# A minibinder against an archaeal nucleotidyl transferase domain

The target was an archaeal protein containing a polymerase nucleotidyl transferase domain. Its binding site combined strands and loops bearing several aspartates with a partly hydrophobic helix face and stretches of exposed backbone.

Target sequence: MKSKKSVETDIIKKQVNKILQDLGTSAQKIILFGSRARKDFTPLSDYDVLIITEKPFEINKKMSISKNIRQYLAHLGLDVDVTIKSVNEVNILKDKPGSIVRNALKEGIAL

Starting binder sequence: RRYLYKFKDPRDLYRYAQSVASSIEQYRLAKSIYYLYAELRREERAGDRASRARRRILRRRLRRLLRRLAAAI

Backbone model:
């Protein structure tokens, strides 16, 4: 409602949800951060996306999920970087200076 | 640490580092490595004499960043 909606962020949201659904899970929240969220991007800027999941994934699974999301969106001309954190990891990191989570919660836009 | 050579493609190291990163600094370091690799690949495809110096600079910079990432993760 408040955020400037874009076709690109709608596509990112749909693809993330689709891939997670195919794995039998869902995102609790998907947060755009970085230059696209701060509105200081260039046409060449990527999209930095934090995916918050209820249950944790092992590193190999996180790599597989992020690779699938990046590959699919690259075919659509979208350069997307994904980091996946569980709710528990978010609770640990949200108040830690310098963490990805604190940065994303401070400057990010929920998709 | 020797796992720099465990990944033949630096993009796999980037994905691993991105997945384990907890700090924004680790995250940005992984991205810098990815983009340096992509730039190096473009210079290698060009392959001309003018790009030789750039390729050497990029390789040196990439090696340094890979060592920093390995130490951080």

All structures and binding outcomes here were predicted by a model, and none was measured experimentally. Each candidate was made from the best design so far, and its mutations were carried forward only where stated.

## Isoleucine 24 to aspartate

Changing isoleucine 24 to aspartate gave a predicted loss. In the binder's third helix, Ile24 had formed a backbone hydrogen bond with target Gly98. The candidate could not be placed reliably, perhaps because a charge was poorly accommodated against that target loop.

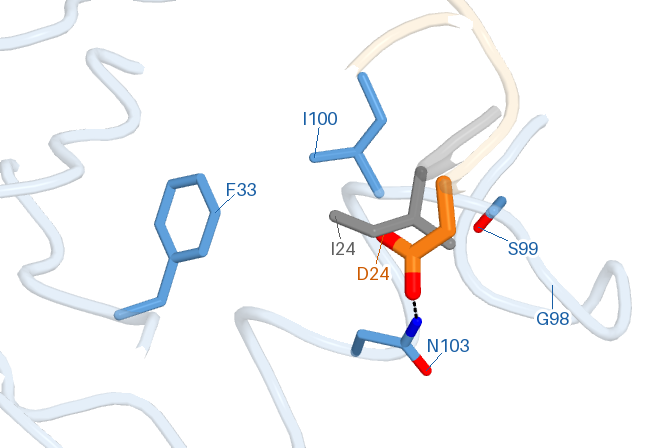
Isoleucine 24 to aspartate near target Gly98 and Ile100, with the old side chain gray, the new one orange and target residues blue. The close-ups each come from a single predicted structure, whose polar contacts are dashed; the description keeps to bonds found in a majority of the models.

## Tyrosine 27 to phenylalanine and tyrosine 34 to glutamate

Together, phenylalanine 27 and glutamate 34 left predicted binding about level. Binder Phe27 gave up the hydrogen bond to target Asp48 but still lay against Phe33, Asp48 and Ile100, and added Thr83. Binder Tyr34 had made no stable contact, whereas Glu34 brought a like charge near target Asp81.

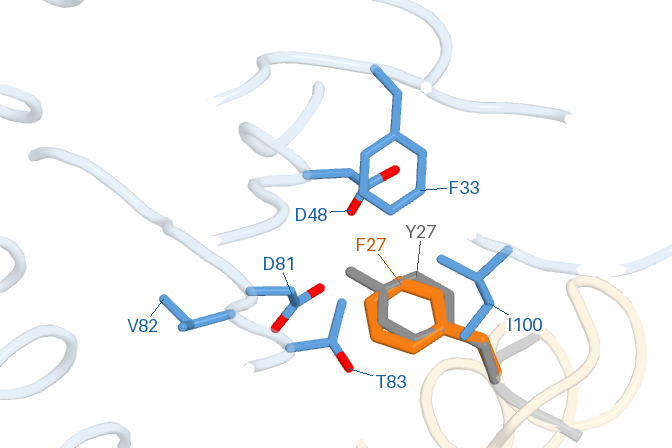
Tyrosine 27 to phenylalanine among target Phe33, Asp48, Thr83 and Ile100.

## Serine 19 to glutamine and serine 22 to threonine

Glutamine 19 with threonine 22 produced a predicted gain, and both were carried forward. In the binder's second helix, Ser19 had rested only against target Lys62. Gln19 also reached Ile59 and Met63, hydrogen-bonded to the backbone of Val82 and Ile84, and bonded through its own backbone to Lys85. In the binder's loop, Thr22 kept serine's packing against target Leu93 and its backbone bond with Ile100. A long amide suits exposed strand backbone, which may explain the gain, although neither mutation was tested alone.

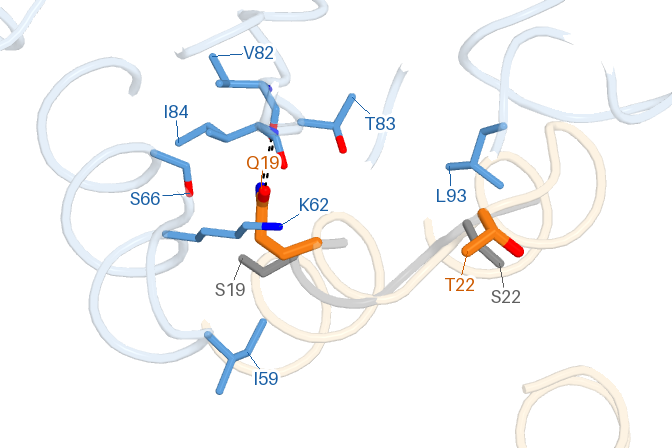
Serine 19 to glutamine and serine 22 to threonine, with target Lys62, Val82, Ile84 and Leu93.

## Glutamine 19 to arginine and isoleucine 24 to leucine

Pairing arginine 19 with leucine 24 caused a large predicted loss. No dependable binding arrangement emerged. Arginine may have fitted poorly where binder Gln19 had bonded to the target strand, but leucine, replacing a residue beside target Asn103, could also have contributed.

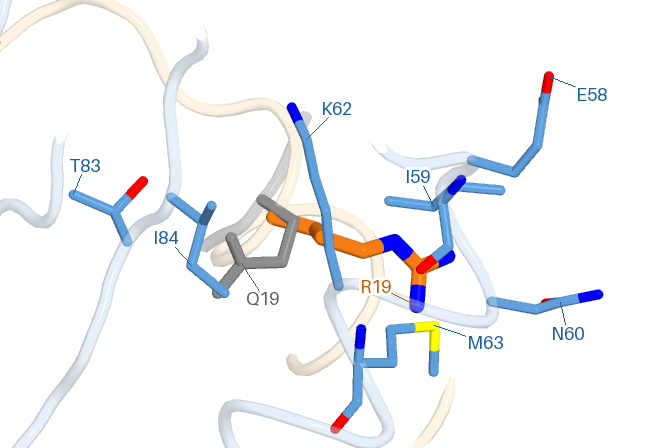
Glutamine 19 to arginine, overlaid on the earlier design's pose near target Ile59, Lys62 and Ile84.

## Tyrosine 16 to phenylalanine and threonine 22 to phenylalanine

With phenylalanine at both 16 and 22, the candidate showed a predicted loss. Binder Tyr16 had touched target Ile59 and Met63, while Phe16 retained only Ile59. Binder Phe22 preserved threonine's contacts. Either reduced helix packing or extra bulk in the loop could have been responsible.

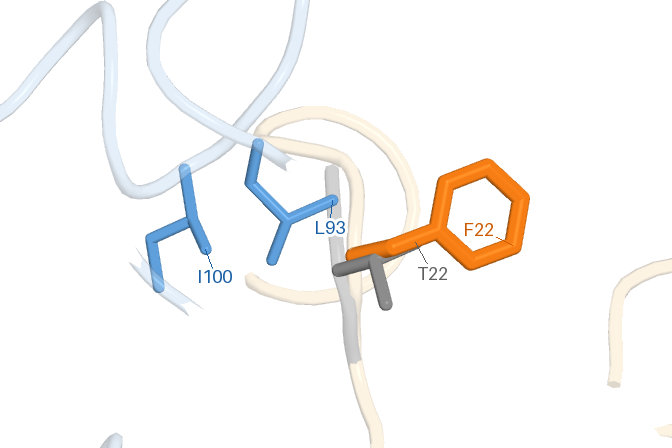
Threonine 22 to phenylalanine beside target Leu93 and Ile100.

## Glutamine 18 to tyrosine and threonine 22 to tyrosine

Tyrosines at 18 and 22 led to a large predicted loss. Binder Tyr18 exchanged a backbone bond to target Thr83 for a hydrogen bond to Asp48 and packing along Asp81 to Thr83. Binder Tyr22 kept the loop contacts, but Gln19 lost its packing against target Lys62, and Lys31 against target Asp81. The rings may have displaced their neighbours.

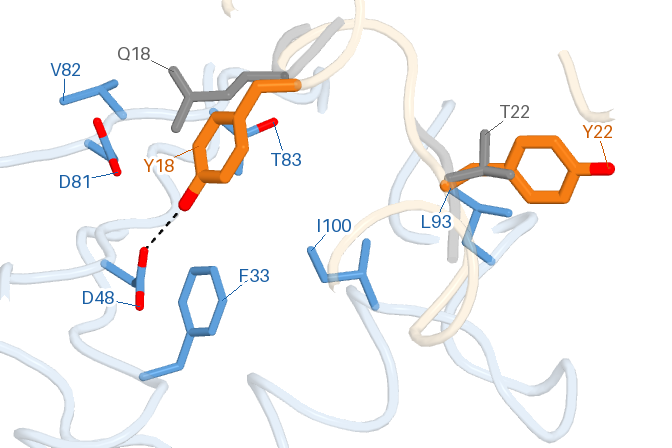
Glutamine 18 to tyrosine and threonine 22 to tyrosine, with target Asp48, Thr83 and Leu93.

## Valine 20 to phenylalanine and isoleucine 24 to leucine

For phenylalanine 20 with leucine 24, the result was a predicted loss. Binder Val20 had nestled against target Ile59, which Phe20 only grazed, suggesting a poor fit for the ring. Binder Leu24 kept the contacts with target Gly98 and Asn103, though its own effect was not isolated.

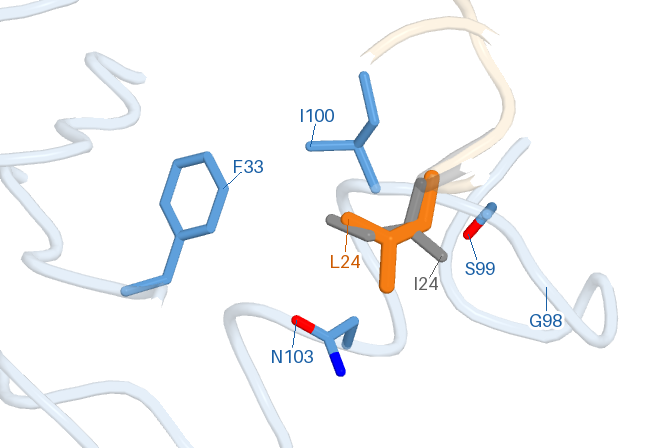
Isoleucine 24 to leucine near target Gly98, Ile100 and Asn103.

## Glutamine 19 to isoleucine and serine 23 to leucine

Isoleucine 19 and leucine 23 brought a large predicted loss. The binder's position became uncertain. Isoleucine could not supply glutamine's side-chain hydrogen bonds, while leucine enlarged a loop serine that had only brushed target Gly98, Ser99 and Ile100. Either change might have mattered.

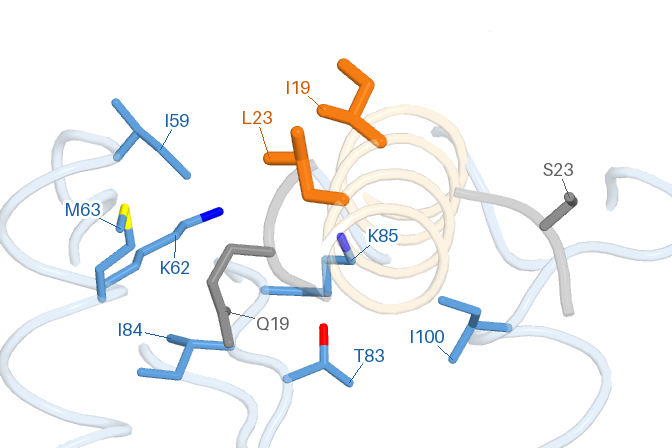
Glutamine 19 to isoleucine and serine 23 to leucine, overlaid on the earlier design's pose near target Lys62, Ile84 and Ile100.

## Tyrosine 27 to phenylalanine and tyrosine 34 to methionine

Combining phenylalanine 27 with methionine 34 yielded a predicted loss. Binder Phe27 again kept its packing without the hydrogen bond to target Asp48. Binder Tyr34 had lightly touched target Arg70, and Met34 found no lasting partner. Since Phe27 had earlier appeared in a neutral pair, the missing hydroxyl seemed an incomplete explanation.

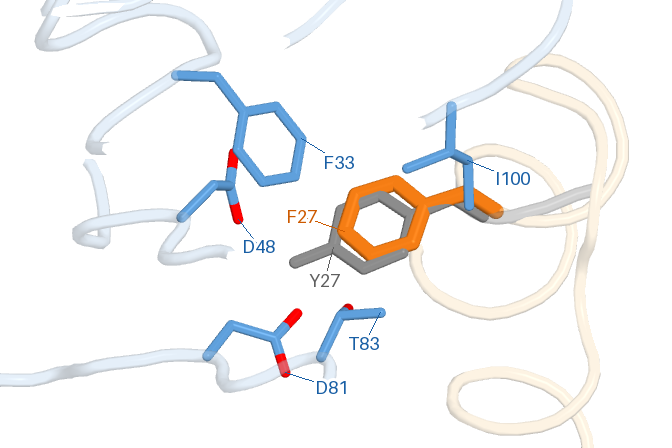
Tyrosine 27 to phenylalanine beside target Phe33, Asp48 and Ile100.

## Tyrosine 34 to arginine

On its own, tyrosine 34 to arginine achieved a predicted gain and joined the best design so far. Where tyrosine had merely skimmed target Arg70, arginine formed salt bridges with target Asp46, Asp79 and Asp81. Its long, positive side chain probably suited this acidic cluster as glutamate and methionine could not. Binder Arg15 also gained a salt bridge to target Asp81, while binder Tyr14 and Gln18 lost hydrogen bonds to target Asp81 and Thr83, respectively.

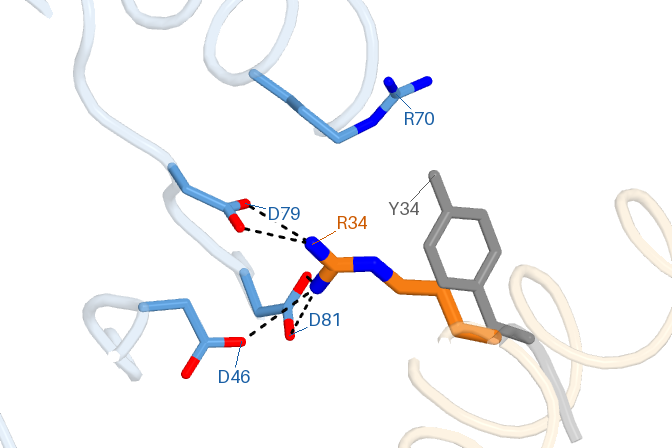
Tyrosine 34 to arginine with target Asp46, Arg70, Asp79 and Asp81.

## Arginine 15 to lysine

Mutating arginine 15 to lysine resulted in a predicted loss. Binder Arg15 had bridged to target Asp81 while lying against target Arg70 despite their like charges. Lys15 made only glancing contact with target Met63. Positive charge apparently did not suffice without arginine's reach or flat guanidinium group.

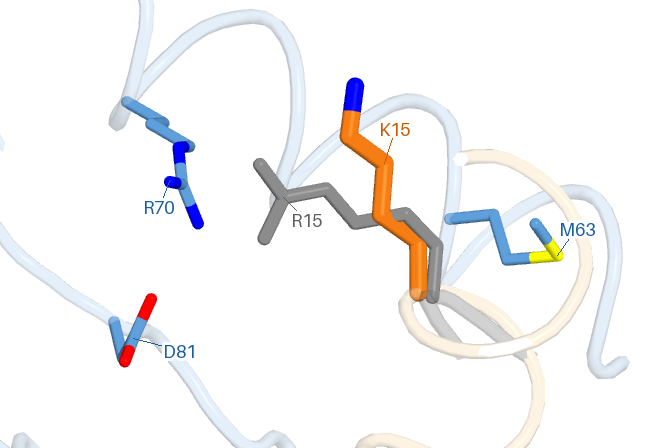
Arginine 15 to lysine near target Met63, Arg70 and Asp81.

## Tyrosine 16 to tryptophan and glutamine 19 to isoleucine

Tryptophan 16 with isoleucine 19 made little difference to predicted binding. Binder Trp16 held target Met63 but released Ile59. Binder Ile19 lacked glutamine's side-chain hydrogen bonds, yet sat against target Lys62 and Ile84 and kept the backbone bond to Lys85. Packing may have compensated, since glutamine was dispensable in this setting.

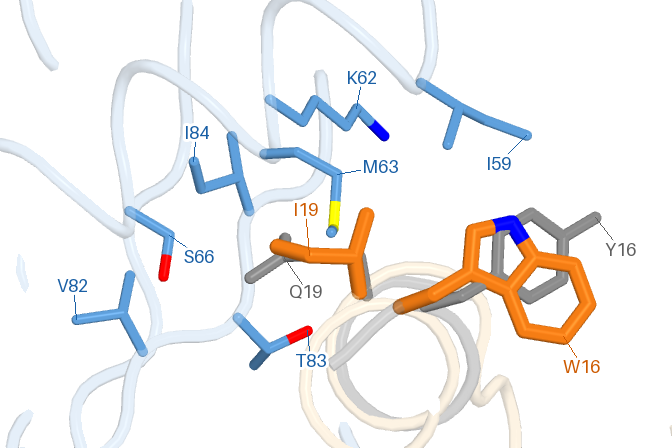
Tyrosine 16 to tryptophan and glutamine 19 to isoleucine, with target Ile59, Lys62, Met63 and Ile84.

## Threonine 22 to leucine

After threonine 22 to leucine, predicted binding was essentially unchanged. Both residues touched target Leu93 and shared a backbone bond with target Ile100. That bond needs no particular side chain, which may explain the tolerance.

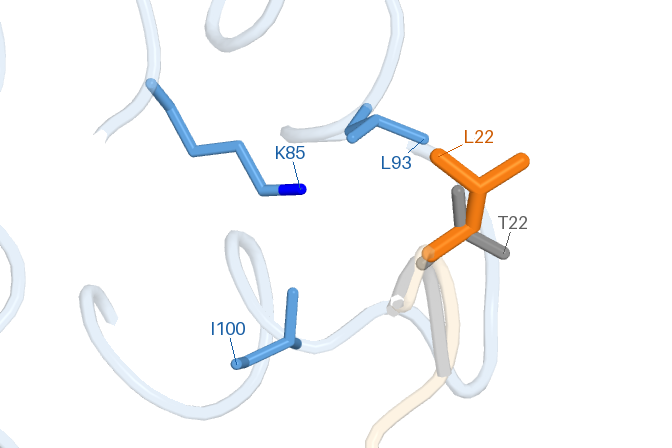
Threonine 22 to leucine beside target Lys85, Leu93 and Ile100.

## Serine 23 to valine and arginine 34 to leucine

The candidate with valine 23 and leucine 34 suffered a large predicted loss. It had no reliable placement on the target. Leucine could not replace binder Arg34's salt bridges to the aspartates, a likely cost, and valine may also have disturbed the binder's loop.

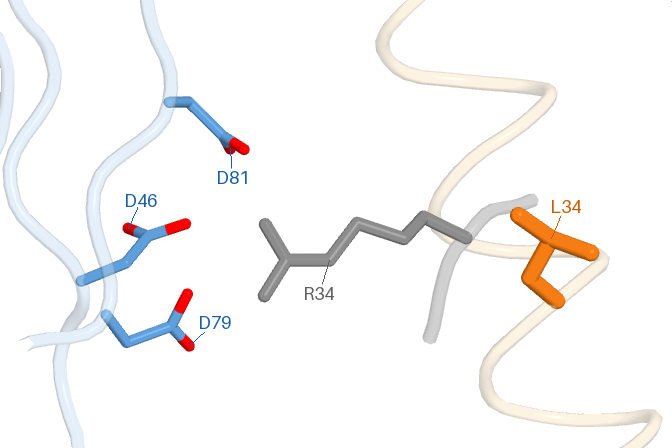
Arginine 34 to leucine, overlaid on the earlier design's pose near target Asp46, Asp79 and Asp81.

## Tyrosine 16 to asparagine and serine 23 to alanine

Introducing asparagine 16 and alanine 23 ended in a large predicted loss. The complex was too uncertain for contacts to be assigned. Asparagine removed the ring that had covered target Ile59 and Met63, and alanine removed a hydroxyl that might have supported the binder's loop. Their effects could not be separated.

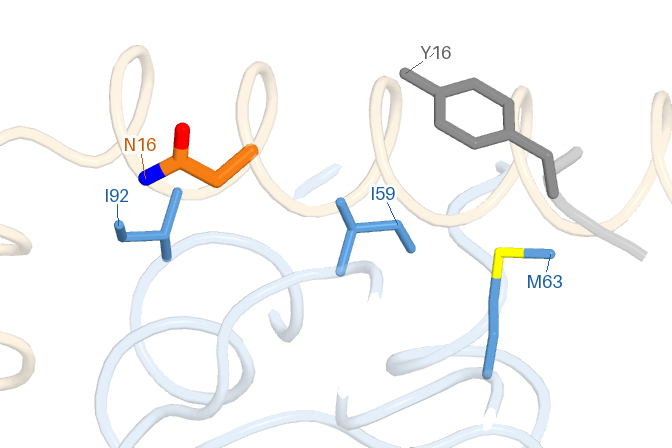
Tyrosine 16 to asparagine, overlaid on the earlier design's pose near target Ile59 and Met63.

## Aspartate 9 to asparagine and isoleucine 24 to valine

Asparagine 9 and valine 24 delivered a predicted gain, and both were kept. Binder Val24 preserved isoleucine's contacts with target Gly98 and Asn103 and added packing against Ile100. Binder Gln18 regained its backbone bond to target Thr83. The smaller valine may have seated better. Binder residue 9 made no persistent contact in either form, but removing its negative charge could also have helped against an acidic site.

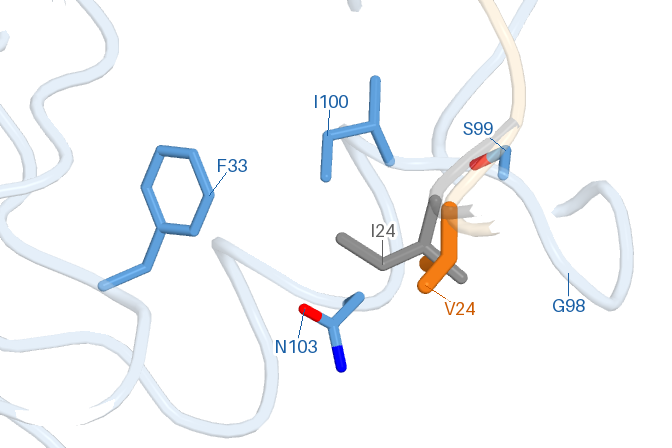
Isoleucine 24 to valine among target Gly98, Ile100 and Asn103.

## Arginine 15 to alanine and alanine 38 to arginine

Alanine 15 together with arginine 38 amounted to a predicted loss. Binder Ala15 lost the salt bridge to target Asp81 and scarcely reached Met63. The binder's new Arg38 paired with target Asp79, while binder Arg34 now lay near the like charge of target Arg70. As with lysine, giving up Arg15 was a plausible cause.

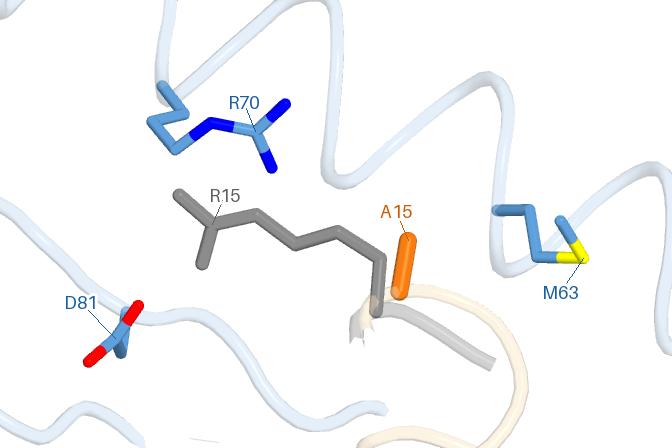
Arginine 15 to alanine near target Met63, Arg70 and Asp81.

## The final design and what the target wants

The best design overall combined serine 19 to glutamine, serine 22 to threonine, tyrosine 34 to arginine, aspartate 9 to asparagine and isoleucine 24 to valine. It showed a large predicted gain over the start, with a confidently modelled interface.

Final binder sequence: RRYLYKFKNPRDLYRYAQQVATSVEQYRLAKSIRYLYAELRREERAGDRASRARRRILRRRLRRLLRRLAAAI

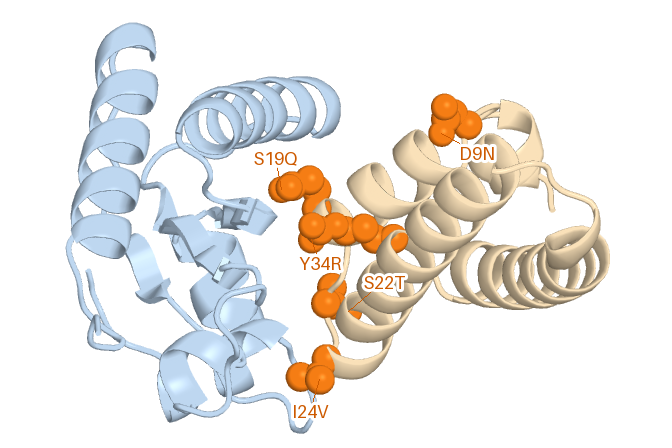
The final complex, with the target pale blue, the binder pale orange and side chains that differ from the start as orange spheres.

The predictions favored long, positive side chains facing the target's Asp46, Asp48, Asp79 and Asp81. Binder Arg15, Lys31 and Arg34 supplied them, and single mutations supported arginine at both 15 and 34. Binder Tyr27 and Tyr35 added hydrogen bonds to the same cluster.

Near target Ile59 and Met63, the favored binder had an aromatic residue at 16 and a compact valine at 20. Its Gln19 reached the target's strand backbone, although isoleucine served comparably alongside Trp16. Binder residues 22 and 24 held the target's Ile100 and Gly98 through backbone bonds, with threonine or leucine acceptable at 22 and valine present at 24 in the best design.

The predictions disfavored aspartate at binder position 24 and lysine at 15. Paired mutations argued, less directly, against aromatic rings at 18, 20 and 22, leucine at 24 or 34, arginine at 19 and asparagine at 16. Every candidate that replaced binder Ser23 showed a large predicted loss, so keeping it appeared prudent, even though it hardly met the target and was never mutated alone.